# Side-chain requirements of a minibinder against an immunity protein 35 domain

The target was an immunity protein 35 domain-containing protein from Pseudonocardiaceae: MYGLLVDEIDAEREQHLAEQAAYQERIEALVREQAPRLFAAVVTKLDATVDCRVAGWGMEFDDGAYMVTPGASNHLVLTEAEHALNYIREAPGATKSIVWVAPAAPAADW

The starting design was a 93-residue minibinder: SKLQERLVKTVRELAEELVKKNPNVEVKVEDIDGAILSVVMKVDGKPALTIRHPFFGPQQTFVRASGAPAENPDMSGFVDDVMNAIAEYKRLQ

Predicted starting complex, target first:
């Protein structure tokens, strides 16, 4: 009698935990679906004596983008990520580009 | 301060040159309450660019750009020159 009651309580707890885990997975999937794309603005000199540098980090949503430069010295509110390059100073002989940072892929395809 | 006044004057001169070459562009350069440089550009009467920079405290520049591509060399040159002037102001502080 007592052992059957405890087993029923354990089964109900396990069911509840499974339902909470499934709900959490749906929340995480929703977040991943809506997440902005992470990018960096990179300045590269053609002269091999100067390494490339990251001039800013940003995120692009469906309807806009935001970028900040290191140390939060400049804040850019843009219609798209590529427009950030208009506001990054580069010396002659340098190029600038947007580099998209992809989420880590599952190891199965590496 | 003289440094603050020099920045505002430089940016106003840059704005005047842009508007001379581009009659569809308006630029308003303000020193808001002696505290903030404000540059607002309109193209064909529509807001296109806002640049704001505080004269004091943490040196953080705010830029809002609304749908205007940098395909007009005069506009992109103006932005570059303004950002360079602000960078020089930051350096001399």
């Amino acid at each position: 009698m007592y052992g059957l009651l405890v087993d029923e309580i354990d089964a109900e707890r396990e069911q509840h935990l499974a339902e909470q885990a499934a709900y959490q997975e749906r929340i995480e999937a929703l977040v991943r679906e809506q997440a902005p794309r992470l990018f960096a603005a990179v300045v590269t000199k053609l002269d091999a004596t100067v390494d490339c540098r990251v001039a800013g980090w940003g995120m692009e949503f469906d309807d806009g983008a935001y970028m900040v430069t290191p140390g939060a010295s400049n804040h850019l509110v843009l219609t798209e990520a590529e427009h950030a390059l208009n506001y990054i100073r580069e010396a002659p002989g340098a190029t600038k580009s947007i580099v998209w940072v992809a989420p880590a892929a599952p190891a199965a395809d590496w | 301060s003289k440094l603050q006044e020099r920045l505002v004057k430089t940016v106003r001169e840059l704005a005047e040159e842009l508007v001379k070459k581009n009659p569809n562009v308006e630029v308003k350069v303000e020193d808001i309450d002696g505290a903030i440089l404000s540059v607002v550009m309109k193209v064909d009467g529509k807001p296109a660019l806002t640049i704001r920079h505080p004269f004091f405290g943490p040196q953080q520049t705010f830029v809002r750009a609304s749908g205007a591509p940098a395909e007009n060399p005069d506009m992109s040159g103006f932005v570059d020159d303004v950002m360079n002037a602000i960078a020089e102001y930051k350096r001399l502080q």

The target site comprised a strand (S73 to L78), a helical surface (H83, N86 and Y87) and the loop residues A72, T79, I88 and R89. In the starting design, the binder's fourth strand paired with the target strand through backbone hydrogen bonds, while its third helix lay against target Y87 and R89.

All structures and outcomes described here were computed, and none was measured experimentally. Each trial made one edit to the parent sequence, meaning the best design up to that point.

## 1. T61G

T61G removed the side chain of a binder strand residue that paired with the backbone of target S73 and H75 and hydrogen-bonded to N74. When the edit was modeled, the complex was strongly destabilized, and the binder could not be placed reliably. Glycine probably made the pairing strand too flexible, besides giving up the side-chain contact.

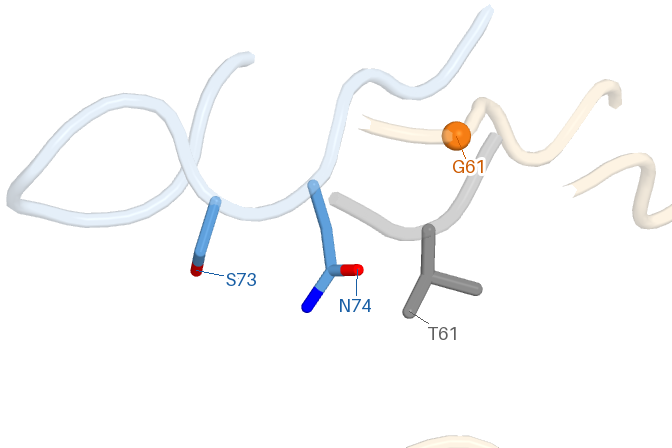
T61G beside target S73 and N74, with the old side chain in gray, the new residue in orange and target residues in blue. Here and below, any dashes link polar atoms that lie close in one sampled model; the discussion ignores those that don't recur across predictions.

## 2. T61R

T61R put a long, positively charged side chain in place of the same threonine, next to target N74. Predicted affinity decreased sharply relative to the parent sequence, and no dependable binding mode emerged. Arginine may have been too large for the space beside the paired strands.

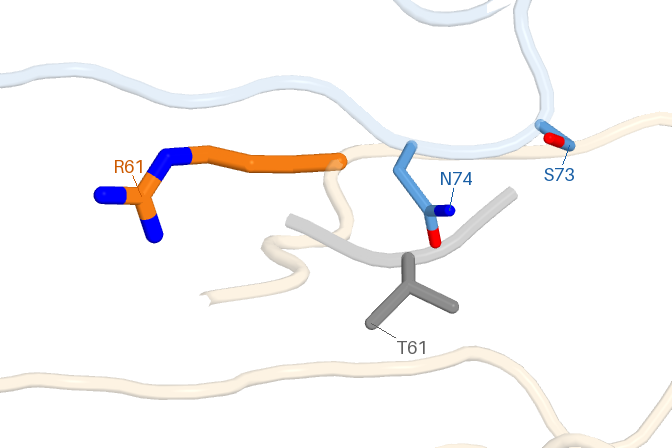
T61R laid onto the parent's pose, with target S73 and N74.

## 3. N84D

N84D altered a residue of the binder's third helix that rested against target R89 and hydrogen-bonded to it. The prediction read as a probable gain in affinity, and the edit was carried forward. Aspartate formed a salt bridge with R89, and likely helped by adding charge attraction with almost no change in shape.

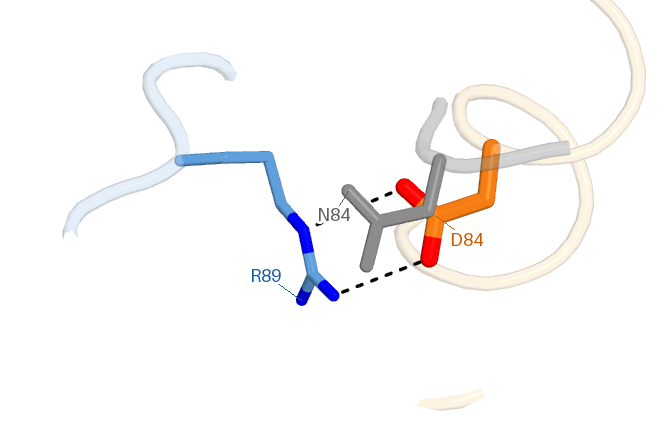
N84D with target R89.

## 4. G67E

G67E added an acidic side chain to the binder's second helix, where glycine only grazed target T79 and H83. Computed affinity held steady, so the parent sequence was retained. Glutamate merely brushed H83, suggesting that it had little to engage. Contacts gained elsewhere, from binder A68, P69 and K90 to target H83, N86 and N74 respectively, brought no evident benefit.

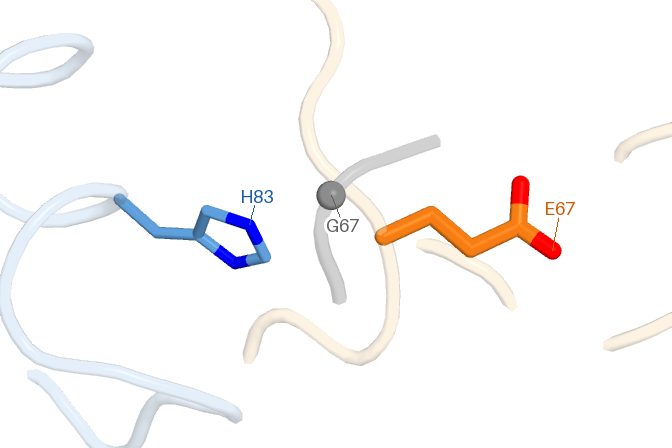
G67E with target H83.

## 5. P69V

P69V replaced a proline in the binder's second helix that made only marginal contact with target Y87. The edit produced tighter predicted binding and entered the parent sequence. Valine settled against Y87, binder A70 met target H83, and the backbones of binder G67 and A70 hydrogen-bonded to target T79 and Y87, respectively. Binder L49 and V63 lost contact with Y87. Removing the rigid proline probably let this helix seat more closely against the target.

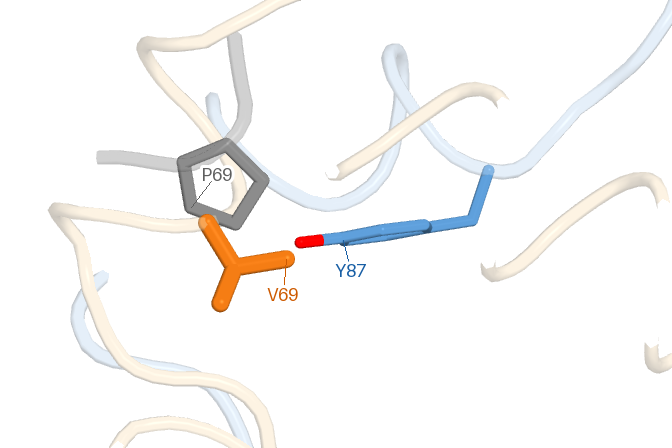
P69V with target Y87.

## 6. A65Y

A65Y enlarged a binder strand residue that paired with the backbone of target V77 and touched Y87. In the model, the complex was severely destabilized, with no well-defined placement of the binder. An aromatic ring probably could not fit where a methyl group had sat between the target's strand and helix.

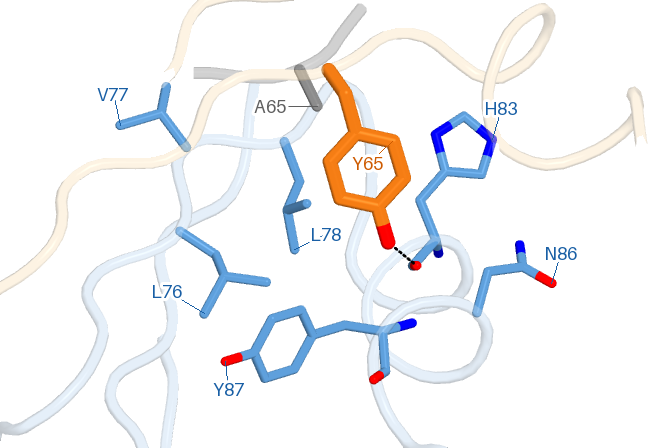
A65Y among target L76, V77, L78, H83, N86 and Y87.

## 7. T61L

T61L substituted leucine for the binder threonine that bonded to target S73, N74 and H75. Expected affinity fell far below that of the parent sequence, and the bound arrangement became uncertain. Since glycine, arginine and leucine all fared badly, the position seemed to need threonine's compact, β-branched shape, which favors strands, and possibly its hydroxyl.

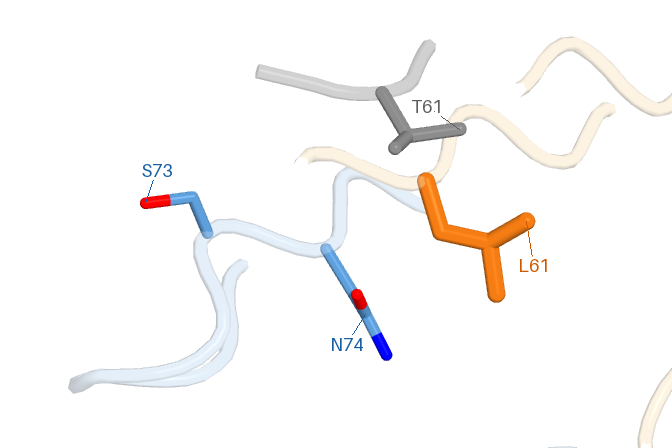
T61L with target S73 and N74.

## 8. Q60R

Q60R changed the loop residue just before the binder's pairing strand, where glutamine lay against target H75. The calculation pointed to a large loss in affinity and gave no trustworthy docked structure. Arginine's extra length or charge may have disturbed the approach to the target strand.

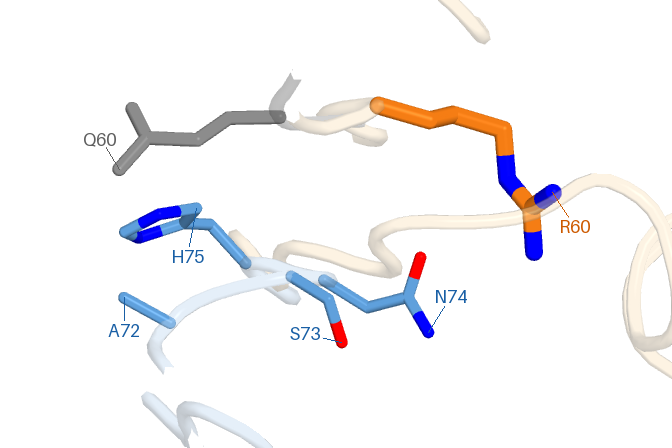
Q60R laid onto the parent's pose, with target A72, S73, N74 and H75.

## 9. V63M

V63M lengthened a binder strand residue that paired with target H75 and V77 and leaned on L76. Predicted affinity was essentially unchanged, and the edit was not kept. Methionine preserved these contacts and reached target Y87, but binder Q60, A65 and M83 lost their respective contacts with target H75, Y87 and N74. The gain and losses may have offset one another.

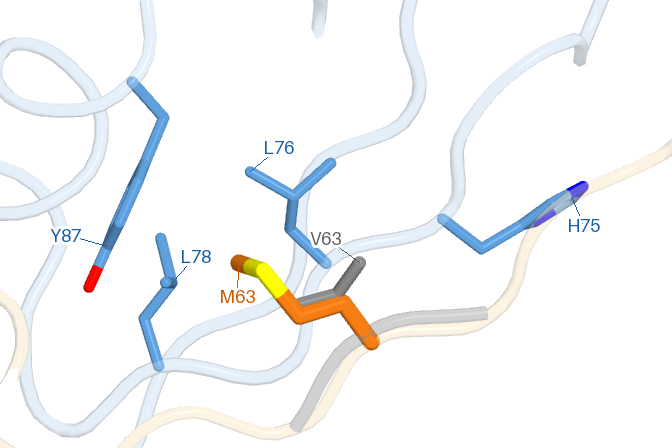
V63M with target H75, L76, L78 and Y87.

## 10. S76Q

S76Q extended a small residue of the binder's third helix that sat against target Y87. Compared with the parent sequence, it produced looser modeled binding. Glutamine contacted target N86 instead, while binder V69 lost Y87, and binder Q60 and T61 lost their packing with target H75 and hydrogen bond to N74, respectively. The longer side chain probably nudged the surfaces out of their close fit.

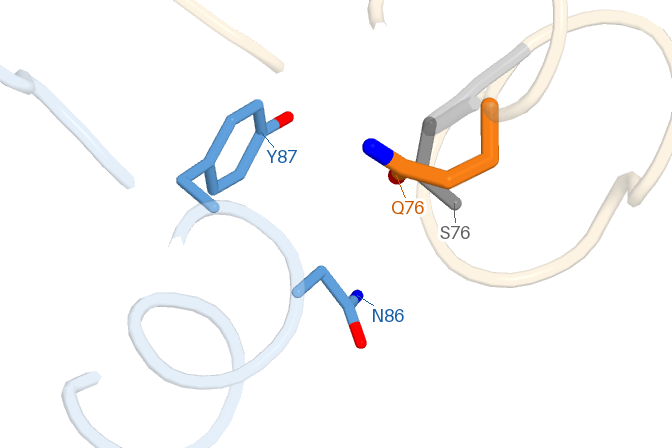
S76Q with target N86 and Y87.

## 11. A70V

A70V added bulk to the binder's second helix, where alanine touched target H83 and its backbone hydrogen-bonded to N86 and Y87. When this variant was modeled, the complex was greatly destabilized and its geometry could not be established. Valine, which is branched and less suited to helices, may have prevented the close approach that those backbone bonds required.

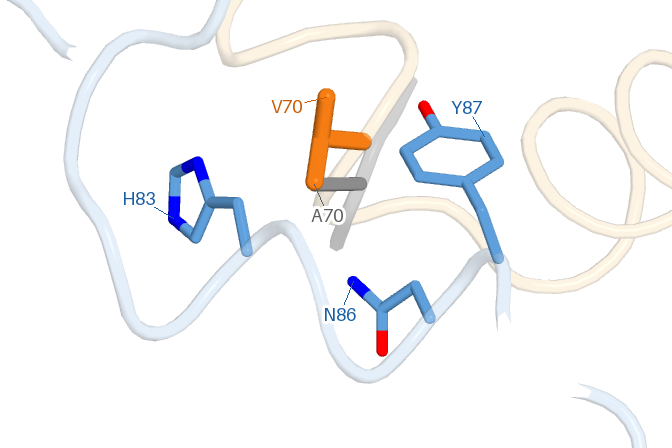
A70V with target H83, N86 and Y87.

## 12. V63D

V63D introduced a charge at the binder valine that paired with target H75 and V77 and contacted L76. Computed affinity decreased steeply relative to the parent sequence. The binder shifted along the target strand: aspartate paired with V77 and T79, lay against L78 and hydrogen-bonded to H83 and Y87. Binder Q59 now paired with target H75, and binder T61 lost S73 pairing. A carboxylate was probably unwelcome beside the hydrophobic L76, and the new bonds in the slipped register did not appear to compensate.

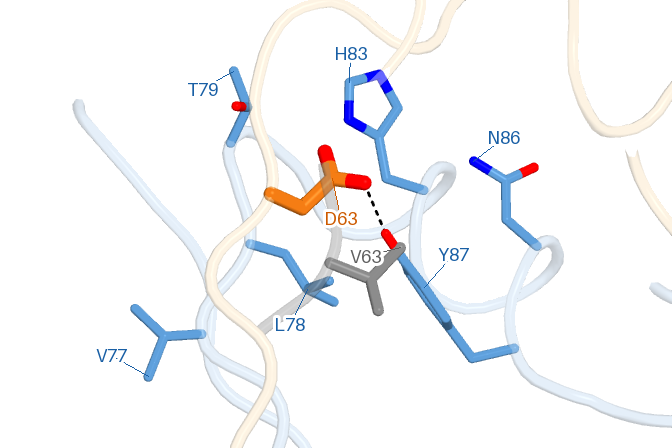
V63D with the parent binder laid onto the new pose, showing target V77, L78, T79, H83, N86 and Y87.

## 13. S66G

S66G trimmed the loop residue after the binder's pairing strand, which only skimmed target T79 and Y87. The model indicated a large loss in affinity. Glycine stayed in faint contact with T79, and the salt bridge from binder D81 to target R89 disappeared. The local contacts did not explain so large an effect, although a more flexible loop is a possible cause.

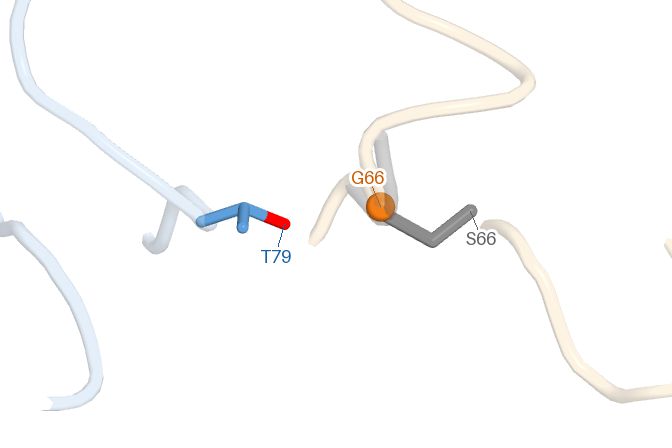
S66G with target T79.

## 14. A70K

A70K placed a long, basic side chain at the binder alanine adjoining target H83, N86 and Y87. For this variant, predicted affinity declined drastically, and no reliable complex was obtained. Lysine suits helices yet fared as poorly as valine, which suggested that lack of room was the shared problem.

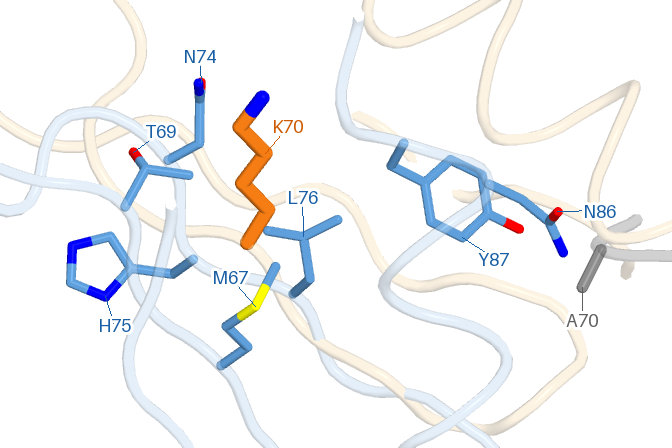
A70K laid onto the parent's pose, with target residues including N74, H75, L76, N86 and Y87.

## 15. F62Y

F62Y added a hydroxyl to a binder strand residue whose ring lay against target H75. Predicted binding was about equivalent to that of the parent sequence, which therefore kept phenylalanine. Tyrosine made the same contact, so the ring appeared to suffice and the hydroxyl to add little.

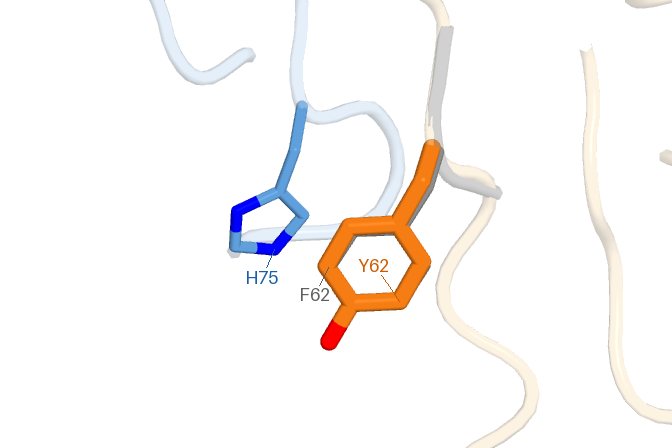
F62Y with target H75.

## 16. D80I

D80I exchanged an acidic residue of the binder's third helix, in contact with target Y87, for a hydrophobic one. The modeled complex was strongly stabilized, and the edit was carried forward. Isoleucine lay against both Y87 and R89, probably suiting the aromatic ring and the arginine's aliphatic stem better than a carboxylate that was costly to desolvate. Binder Q60 also reached target A72. Binder A65 lost Y87, and binder T61 lost its hydrogen bond to target N74, implying that this bond was dispensable.

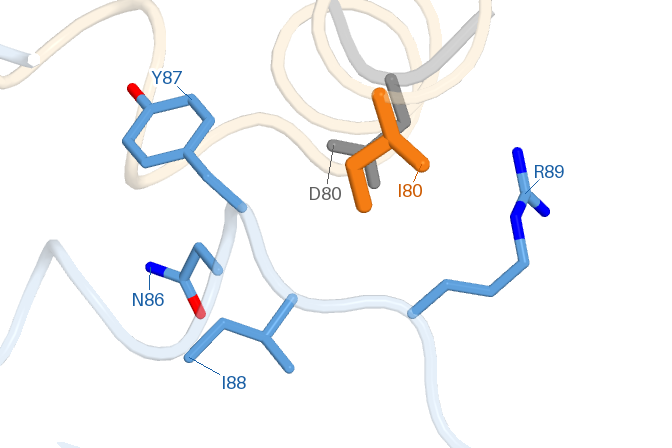
D80I with target N86, Y87, I88 and R89.

## 17. Q60L

Q60L removed the amide of the binder glutamine that now touched target A72 and H75 and hydrogen-bonded to the latter. The edit produced much looser predicted binding than the parent sequence and left the binder's position unresolved. Leucine's side chain cannot hydrogen-bond, but arginine's can and had also fared badly, so a neutral, polar group of glutamine's size seemed to be preferred.

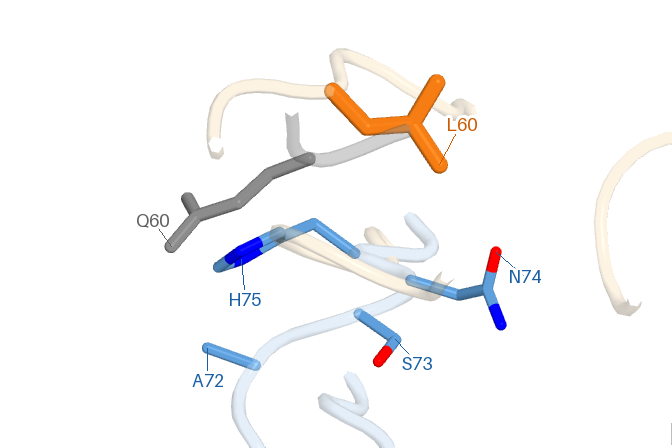
Q60L laid onto the parent's pose, with target A72, S73, N74 and H75.

## The final design and the target's preferences

The best design combined N84D+P69V+D80I and was predicted to bind far better than the starting design.

Its sequence was: SKLQERLVKTVRELAEELVKKNPNVEVKVEDIDGAILSVVMKVDGKPALTIRHPFFGPQQTFVRASGAVAENPDMSGFVIDVMDAIAEYKRLQ

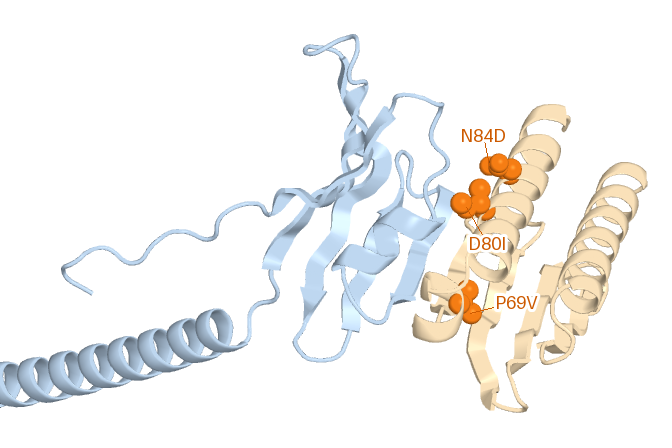
The whole final complex, with the target in pale blue, the binder in pale orange and the side chains that differ from the start as orange spheres.

The predictions favored a binder whose strand paired with target S73, H75 and V77 through positions 61, 63 and 65. On the binder, this meant glutamine at 60, threonine at 61, a hydrophobic residue such as valine or methionine at 63, and a small alanine at 65. Either phenylalanine or tyrosine served at 62.

Beyond the strand, the models favored surrounding target Y87 with nonpolar side chains from binder V69, V79 and I80, while keeping binder positions 70 and 76 small. Target R89 was best met by hydrophobic contact from binder I80 and salt bridges from binder D81 and D84.

The predictions argued against glycine at binder positions 61 and 66, larger side chains at 61, 65, 70 and 76, arginine or leucine at 60, and aspartate at 63 or 80, where it faced the target's nonpolar surface.